Designing a minibinder against a Sphaerotilaceae thioredoxin

The target was a thiol-disulfide isomerase/thioredoxin from Sphaerotilaceae.

Target sequence: MIRRALLAAAVGGVGAGVGWRWFESRRLTPGDEALWAARYPRPDGSELALAELRGRPLIVNFWAPWCPPCVQEMPALDRLQRRRPDITLLGIAVDQAEPVRRFLERSPVSYPIVVAGFAGVGLSQQLGNPGSGLPYTVLMAPSGRQVRHKFGETSDTELESWLD

Starting binder sequence: DDYIILFAINSDGSKAFKAFIIKVNGKKYLLTLVQDDGKEIDDETAIKQAKKIKDELEKNPPSEYKSYSLGDKYFKKAYVREID

Predicted structure:
């Protein structure tokens, strides 16, 4: 009786809590899938497959050097990453590599940055940013599902509260 | 020809400026419109200004960042940078 109810709940409920192989039927959204399928160069040209970051809490921050509120929040993101080595931050830059490299030479951060070009706006839209605004920040659970998002400038305190 | 509207959002939710990717004589440019003091400006007004600047660039293509005084109460300056 109970085992039958658990199987039914696993199929229809929050699959993350009962995520067994057969009934890990909880599928990522198309946007979640797009994130994990993406591969982008780092500013130095080396490639990062974003699937490599799955398995830990991941904060994804879409930003650009031409975006004042984006750059304004980056020191706070860097402080959060230093304070919370148990999570990963990822900056997805919506610009070309040279402007991104130039910016980071002046204002370095300790968390990884990838260069998605201007097409990176499309990925942000797939992750729930229809207005295409920057900055845009999401929290991906270790399961690979998006669980939180924020339009506009954030703070390390706000983002850290997402992790509790 | 096609425009992609990209904008920055201040922490209070207001938009700070508008950015566009425009194509001029086969080359792509990042066009940034600087808004006055976070006043709400609709996308249609921003697109209209971007089209005016696009037309001017077709006549006199930039060689570097170029600023424009727009005479518009919403947008004081525009910056243009060639992109790949």
């Amino acid at each position: 009786m109970i085992r039958r109810a658990l199987l039914a709940a696993a199929v229809g409920g929050v699959g993350a809590g009962v995520g067994w192989r057969w009934f890990e039927s909880r599928r990522l959204t198309p946007g979640d899938e797009a994130l994990w399928a993406a591969r982008y160069p780092r500013p130095d040209g080396s490639e990062l497959a974003l699937a490599e970051l799955r398995g830990r809490p991941l904060i994804v921050n879409f930003w650009a050097p031409w975006c004042p509120p984006c750059v304004q929040e980056m020191p706070a993101l860097d402080r959060l990453q230093r304070r919370r080595p148990d999570i990963t931050l990822l900056g997805i830059a919506v610009d070309q590599a040279e402007p991104v490299r130039r910016f980071l030479e002046r204002s370095p951060v300790s968390y990884p940055i990838v260069v998605a070009g201007f097409a990176g706006v499309g990925l942000s839209q797939q992750l729930g940013n229809p207005g295409s605004g920057l900055p845009y920040t999401v929290l991906m659970a270790p399961s690979g599902r998006q669980v939180r998002h924020k339009f506009g400038e954030t703070s390390d305190t706000e983002l850290e509260s997402w992790l509790d | 020809d096609d425009y992609i509207i990209l904008f920055a959002i201040n922490s209070d939710g207001s938009k700070a400026f508008k950015a566009f990717i425009i194509k001029v004589n086969g080359k792509k440019y990042l066009l940034t419109l600087v808004q006055d003091d976070g006043k709400e400006i609709d996308d249609e007004t921003a697109i209209k200004q971007a089209k005016k600047i696009k037309d001017e660039l077709e006549k006199n293509p930039p060689s570097e960042y170029k600023s424009y005084s727009l005479g518009d109460k919403y947008f004081k300056k525009a910056y243009v940078r060639e992109i790949d």

All structures and binding outcomes here were computed, and none was measured.

The first step made two binder mutations, F to V at position 7 and S to P at position 11, and predicted binding stayed about level with the starting design. In the binder's first strand, V7 lost the contact F7 had made with target G131 but kept the backbone hydrogen bond to target L134. P11 only grazed target E153, against which S11 had rested. The starting design remained the incumbent.

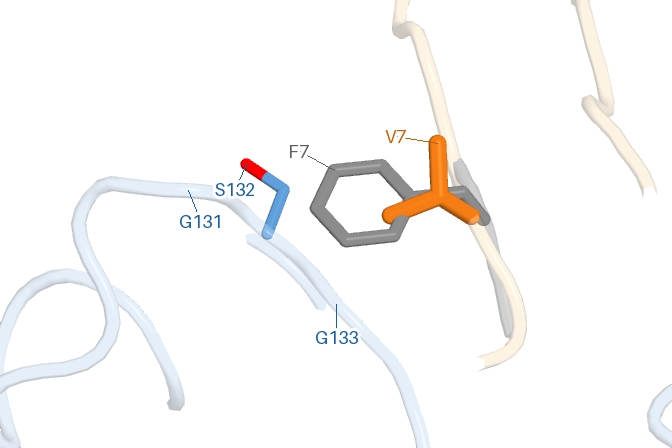
F to V at binder position 7 near target G131, S132 and G133, with the old side chain gray, the new one orange and target residues blue. Here and below, any dashes link polar atoms that lie close in one sampled model; a bond that most other predictions lack is treated as absent in the text.

The next variant, with F to L at position 7, S to G at position 11 and R to K at position 81, looked like a far worse binder in the prediction. It could not be placed reliably on the target and was dropped. In the incumbent, R81 on the fifth strand formed a salt bridge with target D95 and lay against P99, but this step could not assign blame among the three mutations.

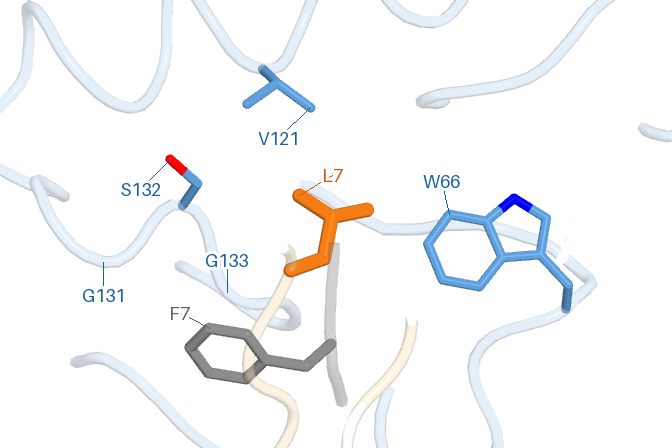
F to L at binder position 7, with target W66, V121 and G131 to G133.

Applied to the incumbent, F to Y at position 17 was predicted to be roughly neutral. Either ring on this second-strand site lay against target P68, so the added hydroxyl apparently contributed little. The mutation was not kept.

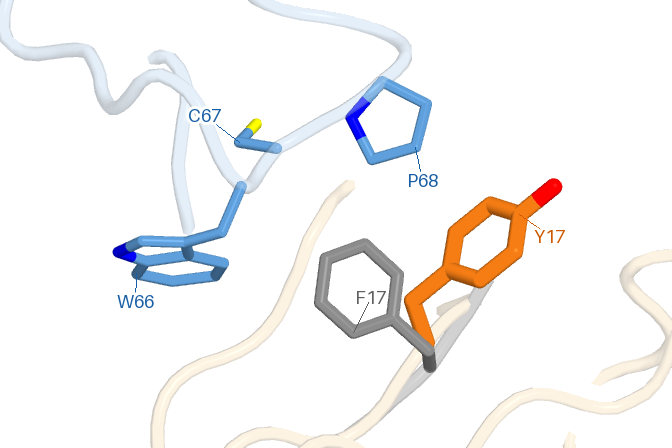
F to Y at binder position 17, with target W66, C67 and P68.

With R to Y at position 81, binding was expected to decrease, and no dependable binding arrangement emerged. Tyrosine lacks the positive charge that paired with target D95, a plausible reason for the loss. R81 stayed.

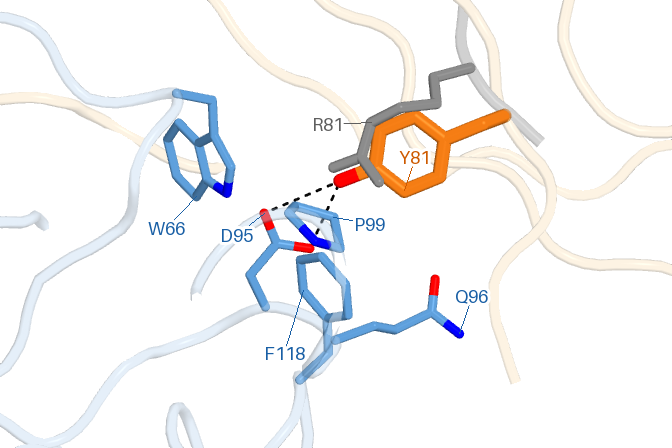
R to Y at binder position 81, with target W66, D95, Q96, P99 and F118.

Owing to F to L at position 7, F to Y at position 17 and K to G at position 73, the modelled complex strengthened, and this variant became the incumbent. L7 traded target G131 for F151, a good hydrophobic partner, and added a backbone hydrogen bond to S132 alongside the one to L134. Y17 still met target P68, while loop position 73 had no lasting contact in either form. Binder S11 gained a hydrogen bond to target E153, and binder I9 lost its backbone bond to L134 and its contact with G152. The new contacts made L7 a candidate for the gain, though it was not tested alone.

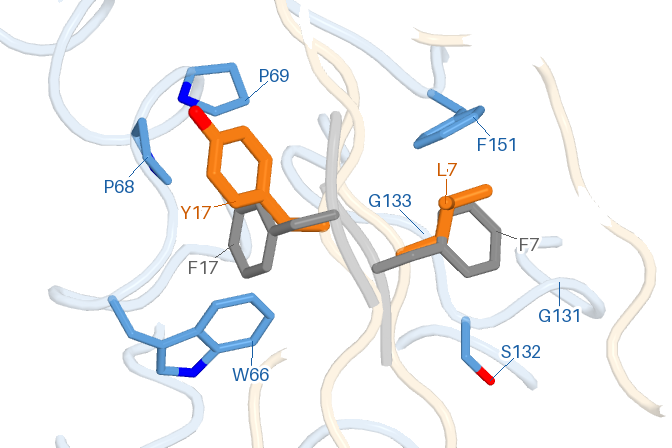
F to L at binder position 7 and F to Y at 17, with target W66, P68, P69, G131 to G133 and F151.

Swapping in L to M at position 7, A to E at position 19 and D to S at position 84 gave a much weaker predicted binder, with no trustworthy placement. The small A19 had sat against target W66, where a charged glutamate would probably be hard to bury, and D84 had made a backbone hydrogen bond to target Q96. Any of the mutations could have contributed, and none was kept.

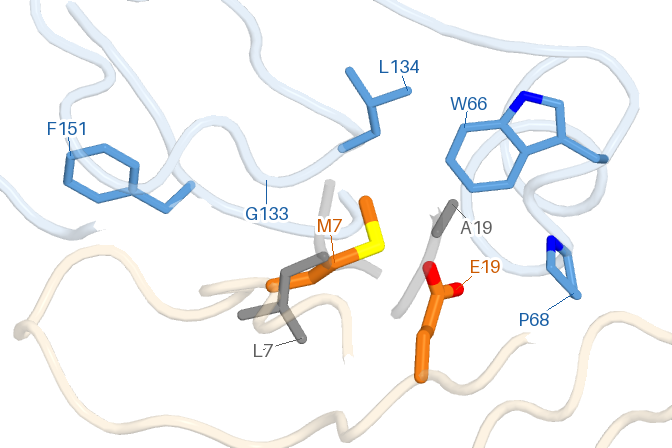
L to M at binder position 7 and A to E at 19, with target W66, P68, G133, L134 and F151.

The variant with I to V at position 9 looked neither better nor worse in the prediction. Both side chains only brushed target P69 and L134, so removing one carbon probably cost little. The incumbent kept I9.

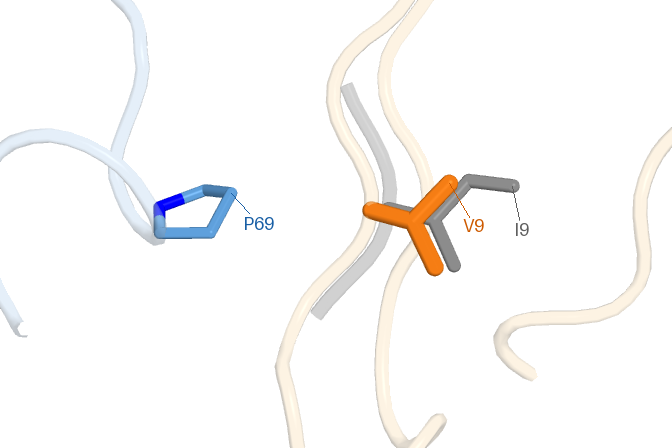
I to V at binder position 9, with target P69.

Applied alone, R to K at position 81 strongly disfavored predicted binding, left the binder's placement uncertain and was discarded. Lysine kept the charge, so charge alone was evidently insufficient. Arginine's longer reach and flat, multiply hydrogen-bonding tip may have let it engage target D95 while lying against P99. This mutation might also have accounted for the second step's result.

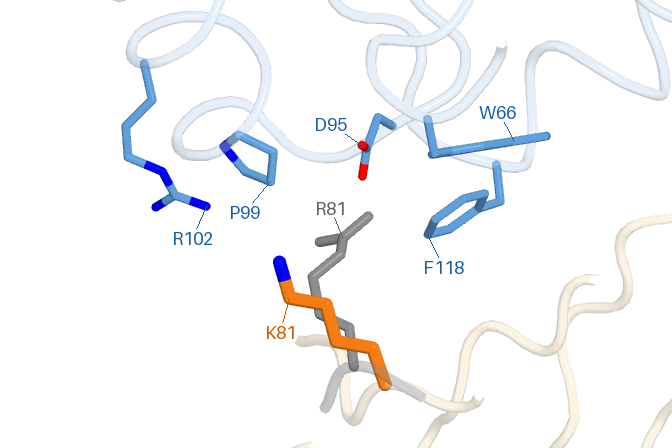
R to K at binder position 81, with target W66, D95, P99, R102 and F118.

With I to Y at position 4, I to L at position 9 and R to M at position 81, binding was expected to fall sharply. No reliable complex was obtained, and the incumbent stood. I4 had only skimmed target V121, and I9 was similarly peripheral. Methionine could not form the salt bridge to target D95, making it the likeliest cause, though not an isolated one.

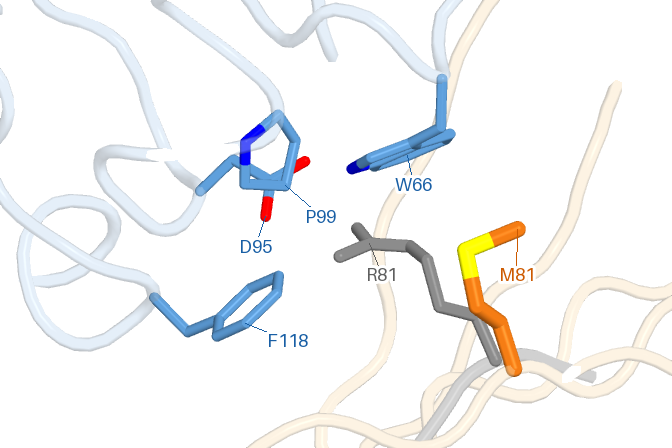
R to M at binder position 81, laid onto the earlier design's pose, with target W66, D95, P99 and F118.

Owing to I to R at position 5, the modelled complex strengthened greatly, giving a new incumbent. I5 had lightly touched target G131 and S132, and R5 made no persistent contact at all. Instead, the binder shifted. Its L6 left target W66 and V121, its L7 gave up the backbone bond to L134 and settled against W66 and F118, and its Y17 also reached W66. The arginine may have acted indirectly, its preference for water favoring an arrangement that put L7 against the target's aromatic rings.

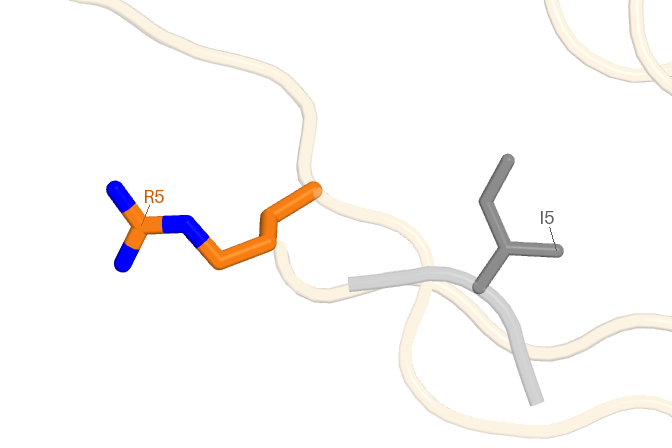
I to R at binder position 5, with the old binder laid onto the new pose and no target residue close enough to draw.

Swapping in Y to H at position 17 and I to L at position 83 produced a far weaker predicted binder, which was set aside. Y17 had by then spanned target W66, C67, P68 and P69 and hydrogen-bonded to the backbone of L134, whereas the smaller H17 retained only P68. In the terminal loop, L83 kept target F118 and added Q96. The binder shifted again, with L6 replacing L7 against W66 and F118 and A8 losing W66. This partial return to the earlier arrangement may have explained the decline.

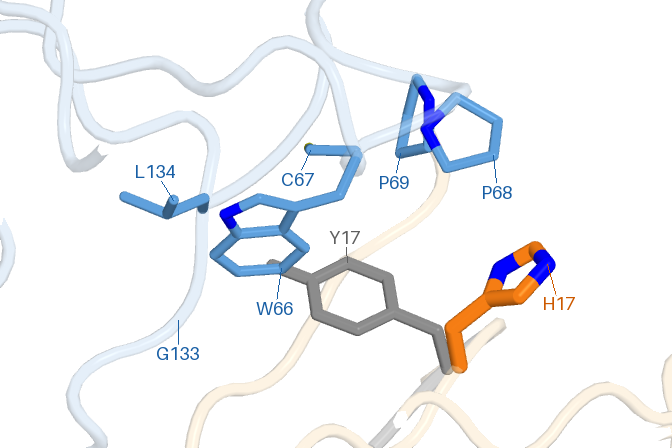
Y to H at binder position 17, with target W66 to P69, G133 and L134.

The variant with I to F at position 9 and L to Y at position 30 looked far worse in the prediction and could not be positioned with confidence. I9 had lightly flanked target G131 to L134, while L30, on the third strand, had nestled against W66 and F118. Either larger ring might have crowded the interface, and neither was kept.

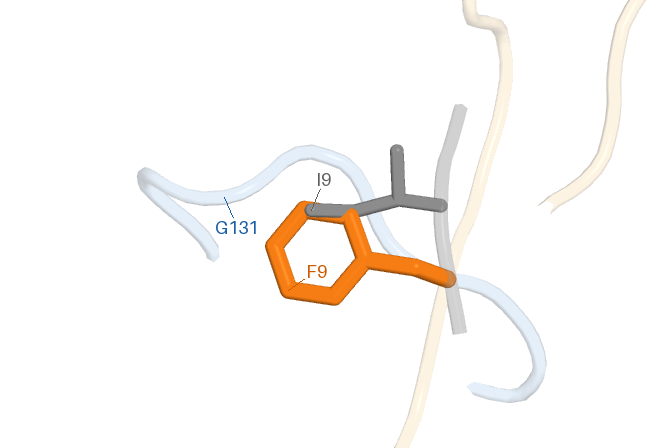
I to F at binder position 9, with target G131.

Applied to the incumbent, N to I at position 10 and Y to K at position 74 favored predicted binding, and both were carried forward. The polar N10 had only grazed target P69 and L134, but I10 fitted against W66, C67 and P69, a largely nonpolar surface suited to isoleucine. Binder Y17 gave up those same residues, while binder I9 gained a backbone hydrogen bond to target S132 and binder D12 reached P69. Loop position 74 had no stable contact before or after, so I10 was the likelier contributor, though the two were not separated.

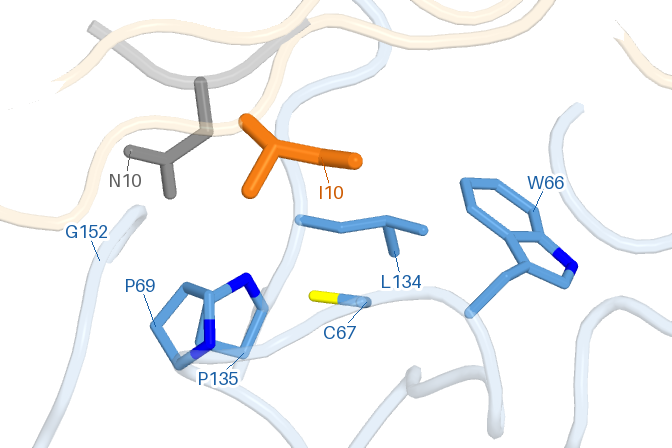
N to I at binder position 10, with target W66, C67, P69, L134, P135 and G152.

With S to I at position 11, I to D at position 21 and L to V at position 30, binding was expected to drop steeply, and no credible placement was found. S11 had been marginal, but I21 had rested on target F118, and L30 on W66 and F118. Adding a charge and shortening a side chain beside those rings could both have hurt. The incumbent was unchanged.

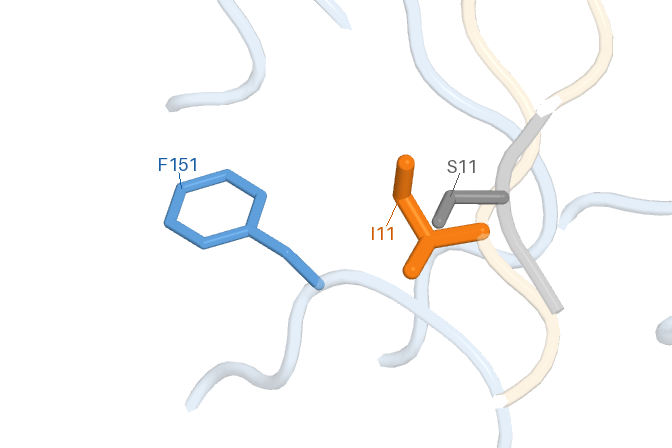
S to I at binder position 11, with target F151.

Owing to L to H at position 30 and R to E at position 81, the complex was predicted to weaken severely, with no reliable structure, and the variant was rejected. Histidine put a polar ring where leucine had met target W66 and F118, and glutamate would be expected to repel target D95. Their effects could not be separated.

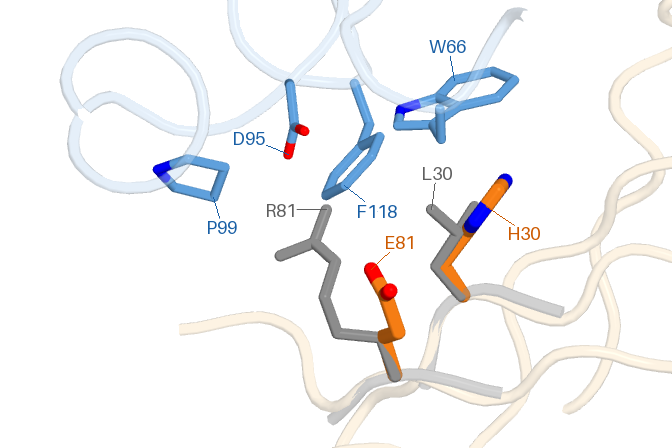
R to E at binder position 81 and L to H at 30, laid onto the earlier design's pose, with target W66, D95, P99 and F118.

The best design came from the thirteenth step and carried R5, L7, I10, Y17, G73 and K74. It was predicted to bind far better than the starting design, through a confidently modelled interface.

Final binder sequence: DDYIRLLAIISDGSKAYKAFIIKVNGKKYLLTLVQDDGKEIDDETAIKQAKKIKDELEKNPPSEYKSYSLGDGKFKKAYVREID

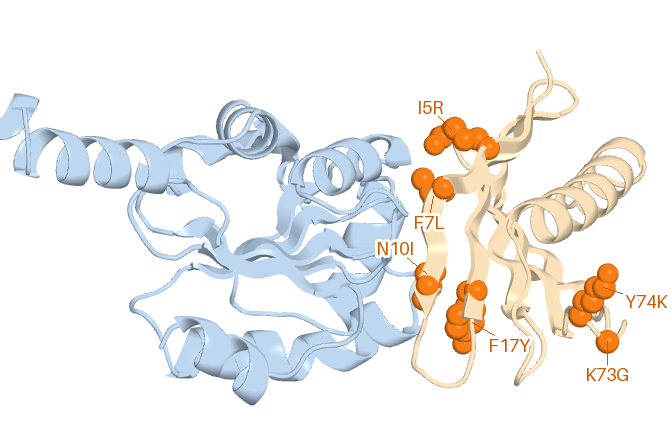
The whole final complex, with the target pale blue, the binder pale orange and side chains that differ from the start as orange spheres.

Overall, the predictions favored nonpolar cover for target W66 and F118, supplied by binder L7, I21, L30 and I83 and the small A8 and A19. They favored isoleucine at binder position 10 against target W66, C67 and P69, and phenylalanine or tyrosine at 17 against P68, though those two were compared only before the binder shifted. Backbone hydrogen bonds tied binder I9 to target S132 and L134, and binder D84 to target Q96. The clearest side-chain preferences were arginine at binder position 81, paired with target D95, and arginine over isoleucine at position 5, away from direct contact.

The predictions argued against replacing R81, even with lysine. More tentatively, since these mutations came in groups, they disfavored acidic residues at binder positions 19 and 21, histidine at 17, and larger, shorter or more polar substitutes for L30.